Interviewer: The surface in question is the helical C-terminal stretch and neighbouring loops of glycine cleavage system H protein from Coxiella burnetii.

The target reads: MAEFPAELYYSKNHEWMRKESDETFTVGITDHAQEQLGDLVFVELPETNIHVDAGDEVAVVESVKTAADVYSPLSGKVIEINNALENEPATVNRDPYGDGWLYRITIDDEKELNDLLDADGYQTLIEAES

The starting nanobody reads: EVQLVESGGGLVQPGRSLTLSCAASGFTFERANLGWYRQAPGKQRELVAAILGKIPVPADSVKGRFTISRDNAKNSIYLQMNSLRPEDTALYYCARRILDDNKEPIHVWGQGTQVTVSS

Predicted complex (target, then binder):
Amino acid sequence: MAEFPAELYYSKNHEWMRKESDETFTVGITDHAQEQLGDLVFVELPETNIHVDAGDEVAVVESVKTAADVYSPLSGKVIEINNALENEPATVNRDPYGDGWLYRITIDDEKELNDLLDADGYQTLIEAES
Amino acid sequence: EVQLVESGGGLVQPGRSLTLSCAASGFTFERANLGWYRQAPGKQRELVAAILGKIPVPADSVKGRFTISRDNAKNSIYLQMNSLRPEDTALYYCARRILDDNKEPIHVWGQGTQVTVSS
Repeated sequence: MAEFPAELYYSKNHEWMRKESDETFTVGITDHAQEQLGDLVFVELPETNIHVDAGDEVAVVESVKTAADVYSPLSGKVIEINNALENEPATVNRDPYGDGWLYRITIDDEKELNDLLDADGYQTLIEAES
Repeated sequence: EVQLVESGGGLVQPGRSLTLSCAASGFTFERANLGWYRQAPGKQRELVAAILGKIPVPADSVKGRFTISRDNAKNSIYLQMNSLRPEDTALYYCARRILDDNKEPIHVWGQGTQVTVSS
């Protein structure tokens, strides 16, 4: 059963974002996304200190079945990546909303959050696509 | 009190177009997740199209023919239905969808507007 934490923002590309107490955002792929991909064998993360625009390809996740681009839901600067995933990509499958995070950003404009989905909207999107 | 009032239904010939409207009140409209559902006699109610914040998501069965939109200034959503077919005949409902604390979806439904596609 897929999990949809209520405190997160979601994109139509199956990314989640969590606003942290220091006003940065942590980005990952949803429980639904990791389930559709299967066990990951490789994660390609961005360089830190790069700027991305909303919708840019930022990372790649790869399973034995397929590879998928991970997009940035918001415009901002990448400030941290999850180096643990180099050696254990399957952490994304086991804990997609926790230790399976991909990268963190500061954001350019909080108004872009209005373009993202809440948990209900994301669940509805998945239902419509199925 | 949440209210959703559909309008625009009617009898139309196959291949023609129709626009449904839904006026909403009683909640913060601008970012609400809203949708159109339909129910043909003897069938279960099905999603036709949702608008999730700004993102329109049509169901596969109507993709390419129906377009959902919202107008925040009028607190309204619309369903543009093109290339109508007899199988589109149904009672069409506007709905607001909310997850409750138990992560179960709850719908607040309008009264419905009938669309009949017949020669």

Designer: Structures and binding effects alike are computed here, not measured. Numbering is sequential along each chain, not by antibody convention. Each mutant is built on and compared with the best design so far, the reference.

Interviewer: The start has no reliable pose, so no contacts can be assigned. Is Asn33Met/Lys54Arg, in CDR1 and CDR2, predicted to bind better?

Designer: No, predicted worse. The pose remains uncertain, so contacts cannot explain it.

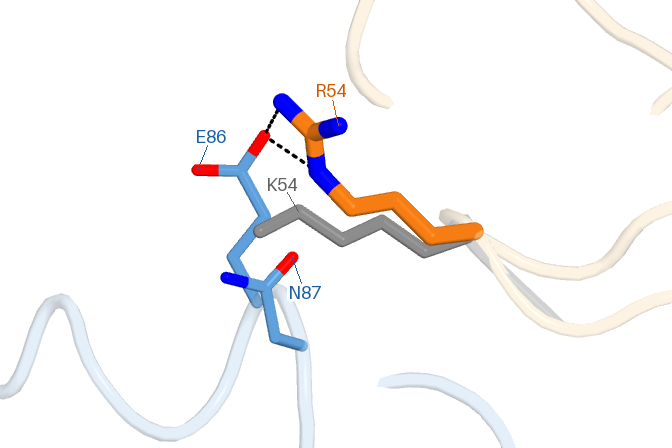
Lys54Arg near target Glu86 and Asn87, with the old binder overlaid on the new pose (old side chain gray, new orange, target residues blue). Here and below, any dashes link polar atoms that lie close in one sampled model; the text follows the consensus of the predictions, so the two can differ.

Interviewer: How would binding shift with Asn33Arg/Leu99Ser, in CDR1 and CDR3?

Designer: It would likely weaken, again without a pose to interpret. The start remains the reference.

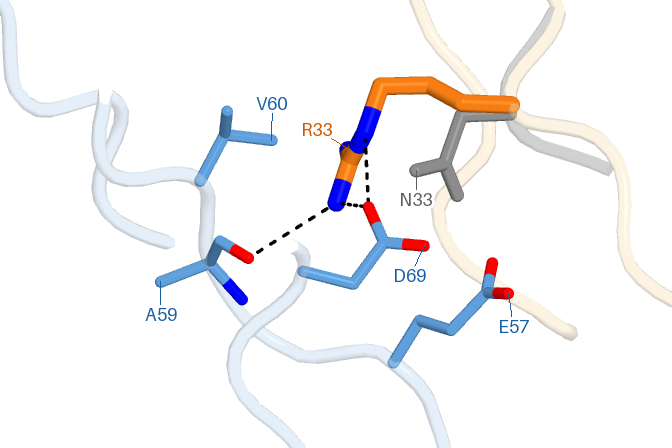
Asn33Arg near target Glu57, Ala59, Val60 and Asp69, with the old binder overlaid on the new pose.

Interviewer: Give a verdict on Pro56Glu/Ile98Trp, in CDR2 and CDR3: tighter, looser or the same?

Designer: Far tighter by prediction, and it becomes the reference. A clear pose emerges, yet Glu56 makes no lasting contact and Trp98 only grazes target Asp120. The effect may come through loop shape, and neither change can be credited alone.

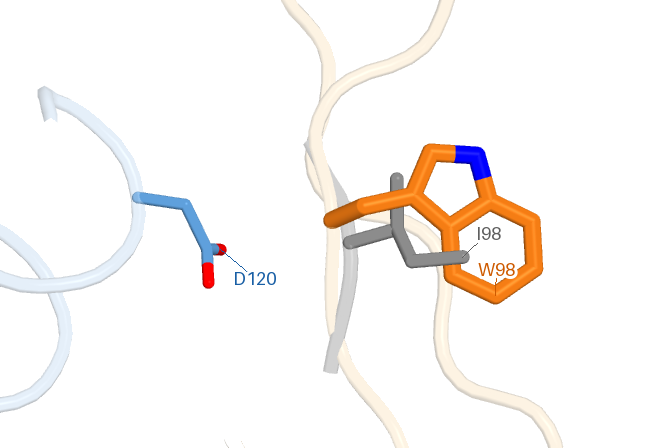
Ile98Trp beside target Asp120.

Interviewer: Besides that grazing Trp98, the binder has CDR2's Leu52 lying against target Leu117, Gly121, Thr124 and Leu125. Is Leu52Ser/Trp98Arg predicted to bind better?

Designer: No, predicted far worse, with no dependable pose. A small polar serine probably covers that largely nonpolar patch poorly, though Arg98 may contribute.

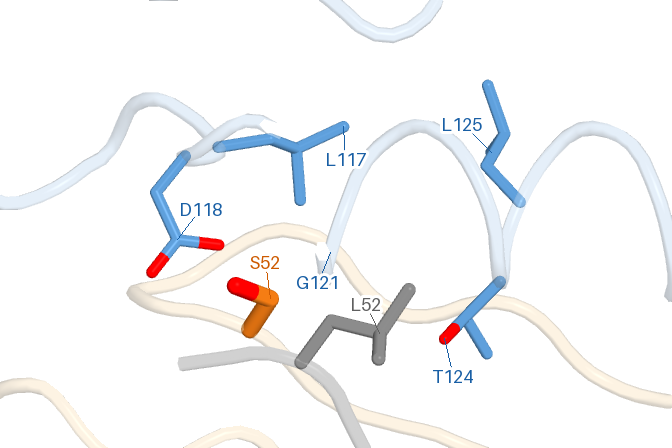
Leu52Ser with target Leu117, Gly121, Thr124 and Leu125.

Interviewer: In CDR2, Ile55 joins Leu52 against target Leu117. How would binding shift with Leu52His/Ile55Met?

Designer: It would likely weaken greatly, and the pose becomes uncertain. Polar histidine may suit the patch badly, but its effect cannot be separated from methionine's.

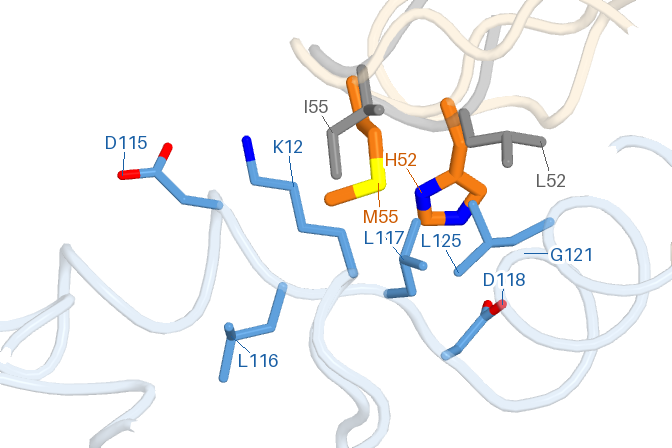
Leu52His/Ile55Met with target residues including Lys12, Leu117, Gly121 and Leu125.

Interviewer: CDR1's Asn33 hydrogen-bonds to target Asp118 and Asp120. Your verdict on Asn33Ser?

Designer: Predicted far looser. This single change leaves no trustworthy pose. Serine is probably too short to replace the amide's bonds to those carboxylates.

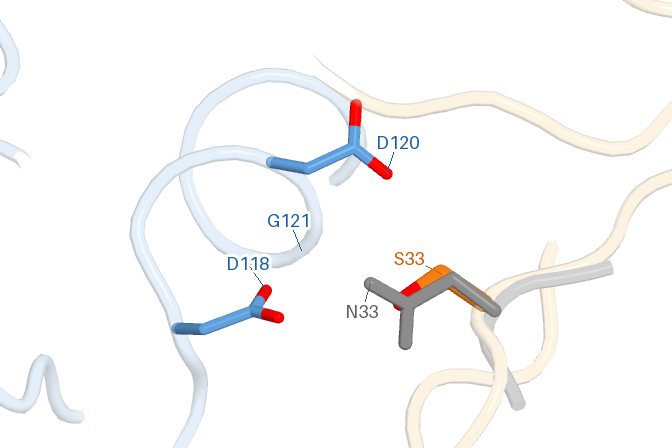
Asn33Ser with target Asp118, Asp120 and Gly121.

Interviewer: Lys54 forms a salt bridge with target Asp115, while Trp98 brushes target Asp120. Is Lys54Ala/Trp98Lys predicted to be the better binder?

Designer: No, predicted worse. Ala54 has no stable contact, and Lys98 still just brushes the target. Binder Arg97 loses its hydrogen bond to target Thr124, although binder Lys103 now meets target Pro5. The lost salt bridge is a plausible cause, but is not isolated.

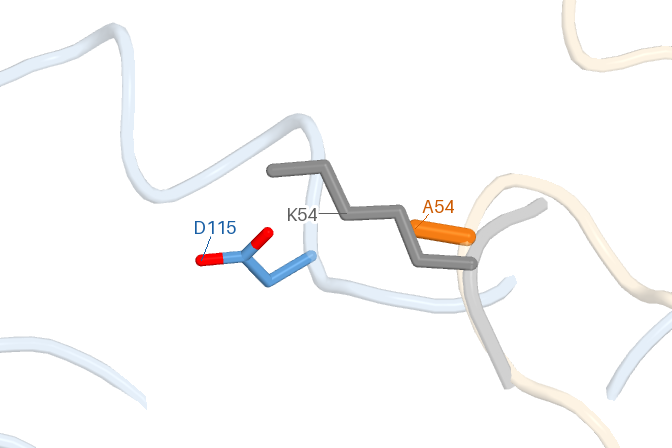
Lys54Ala beside target Asp115.

Interviewer: Leu52 still covers its nonpolar patch, and CDR2's Val57 touches target Leu125. How would binding shift with Leu52Pro/Val57Ile?

Designer: It would probably strengthen, making this the reference. Pro52 keeps target Leu117 and Gly121, and Ile57 keeps target Leu125. Binder Asn33 trades target Asp118 for Thr124, and Ile55 reaches target Lys12, while binder Arg97 loses its bonds to target Thr124 and Glu127. Proline may stiffen the loop while staying nonpolar, and isoleucine may fill more space.

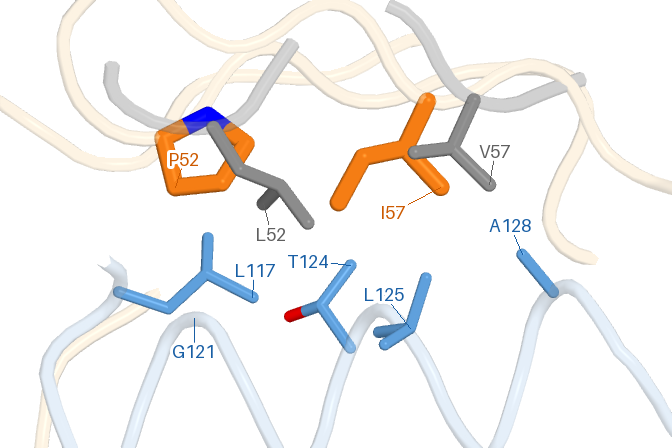
Leu52Pro/Val57Ile with target Leu117, Gly121, Thr124, Leu125 and Ala128.

Interviewer: CDR2's Ala50 skims target Thr124, and CDR3's Leu99 rests on target Asp120. Is Ala50Thr/Leu99Gln tighter, looser or the same?

Designer: Far looser, as modelled, even though Gln99 adds a hydrogen bond to target Gln123. The binder moves and picks up other contacts, but its framework Leu47 leaves target Glu127 and Ala128, and its Pro52 leaves target Leu117. The gains apparently do not repay that lost packing.

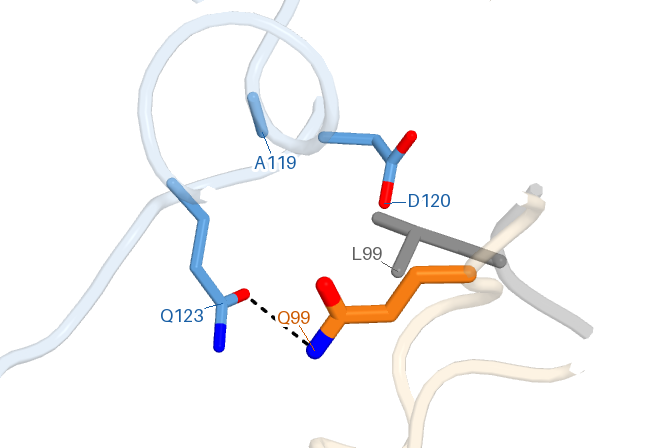
Leu99Gln with target Ala119, Asp120 and Gln123.

Interviewer: CDR3's Arg97 holds target Asp120 through packing, a salt bridge and a hydrogen bond to its backbone, and also bonds to target Gln123. Is Arg97Asn predicted to bind better?

Designer: No, predicted far worse. Asn97 hardly reaches target Asp120 and Thr124, and binder Asn33 switches from that aspartate's side chain to its backbone. This acidic spot seems to need arginine's length and positive charge.

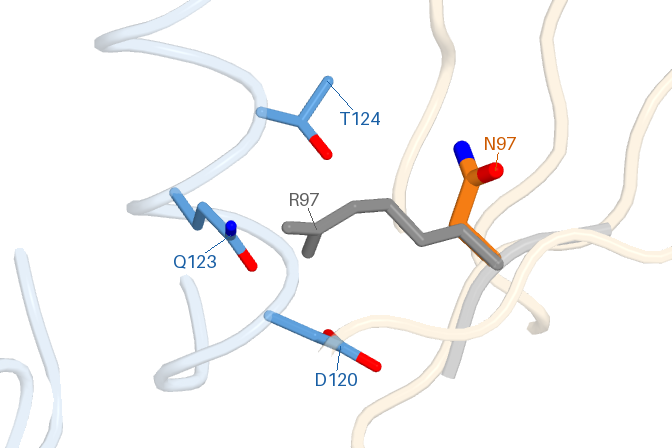
Arg97Asn with target Asp120, Gln123 and Thr124.

Interviewer: The reference's Asn33 bonds to target Asp120 and Thr124, and its Leu99 lies against the same aspartate. How would binding shift with Asn33Gln/Leu99Asn?

Designer: It would likely weaken slightly. Gln33 keeps both bonds and Asn99 keeps the packing, but contacts elsewhere rearrange, with Pro52 leaving target Leu117. Retaining an amide may explain why position 33 tolerates glutamine better than serine.

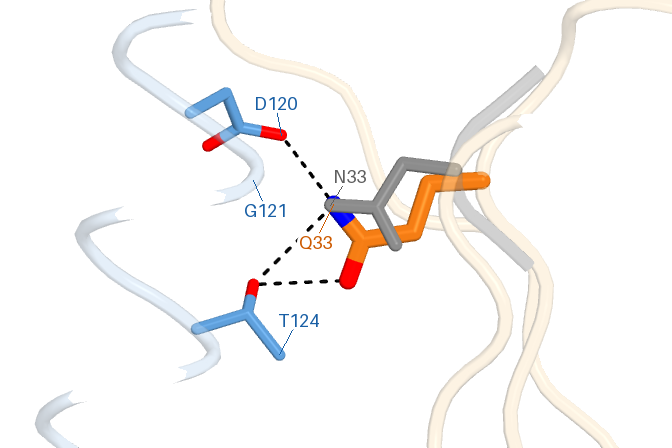
Asn33Gln with target Asp120, Gly121 and Thr124.

Interviewer: CDR3's Lys103 leans on target Ala6. What is the verdict on Lys103Gly?

Designer: Predicted slightly tighter, so it becomes the reference. Gly103 merely grazes target Gln123, and the contacts do not explain the gain.

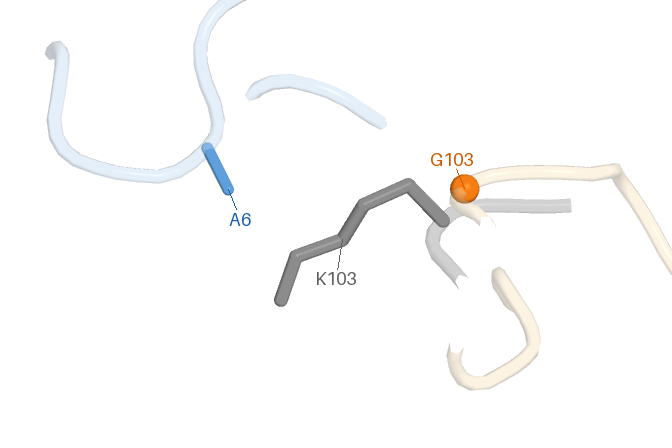
Lys103Gly with target Ala6.

Interviewer: CDR1's Phe29 has no persistent contact, while Lys54 touches target Asn114 and pairs with target Asp115. Is Phe29Val/Lys54Arg predicted to bind better?

Designer: No, predicted comparable, and the reference stays. Val29 also lacks a persistent contact, and Arg54 keeps both partners, suggesting that either positive side chain serves in this pose.

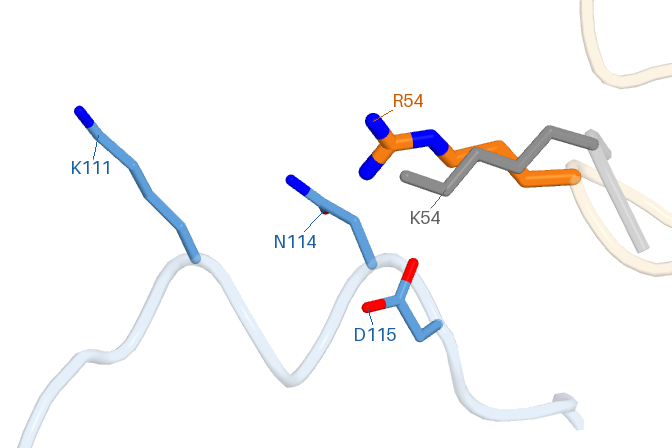
Lys54Arg with target Lys111, Asn114 and Asp115.

Interviewer: In CDR2, Ile55 contacts target Lys12, Asp115, Leu116 and Leu117, and Pro58 skims target Ala128. How would binding shift with Ile55Val/Pro58Tyr?

Designer: It would probably strengthen, and both changes are kept. Val55 retains target Lys12 and Leu117, while Tyr58 still only skims the target. Among other adjustments, binder Arg31 settles against target Asn114 and binder Ile57 against target Thr124, while binder Asp60 loses a backbone hydrogen bond to target Ala128. The loop may seat better, but the contacts give no clear cause.

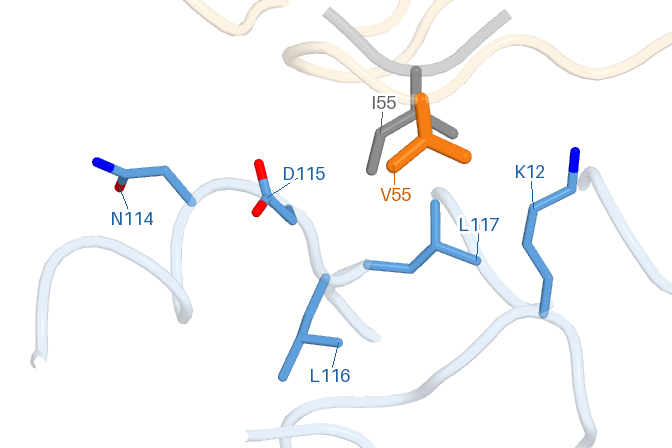
Ile55Val with target Lys12, Asn114, Asp115, Leu116 and Leu117.

Interviewer: Which design comes out best overall?

Designer: The one carrying Leu52Pro/Ile55Val/Pro56Glu/Val57Ile/Pro58Tyr/Ile98Trp/Lys103Gly. It is predicted to bind far better than the start, with a confidently modelled interface.

It reads: EVQLVESGGGLVQPGRSLTLSCAASGFTFERANLGWYRQAPGKQRELVAAIPGKVEIYADSVKGRFTISRDNAKNSIYLQMNSLRPEDTALYYCARRWLDDNGEPIHVWGQGTQVTVSS

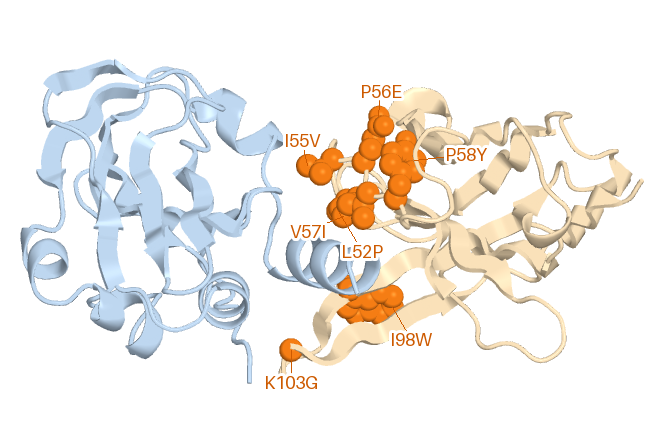
The final complex, with the target pale blue, the binder pale orange and side chains that differ from the start as orange spheres.

Interviewer: So what does this target want from a binder?

Designer: The predictions favor hydrogen-bond donors and positive charge facing its acidic residues. The clearest cases are binder Asn33, bonding to target Asp120 and Thr124, and binder Arg97, which in the final design bridges target Asp120 and Glu127 and bonds to target Gln123 and Thr124. Lysine or arginine at binder position 54 pairs with target Asp115.

They also favor nonpolar side chains at binder positions 52, 55 and 57, over the patch around target Leu117 and Leu125, and leucine at 99 against target Ala119, Asp120 and Gln123, though that evidence comes from paired changes. Binder Glu56, whose backbone ends up bonding to target Lys12, is worth keeping with Trp98, since the pose appears with that pair. The predictions argue against shortening binder residues 33 or 97, putting a polar side chain at 52, or giving up nonpolar packing for an extra hydrogen bond.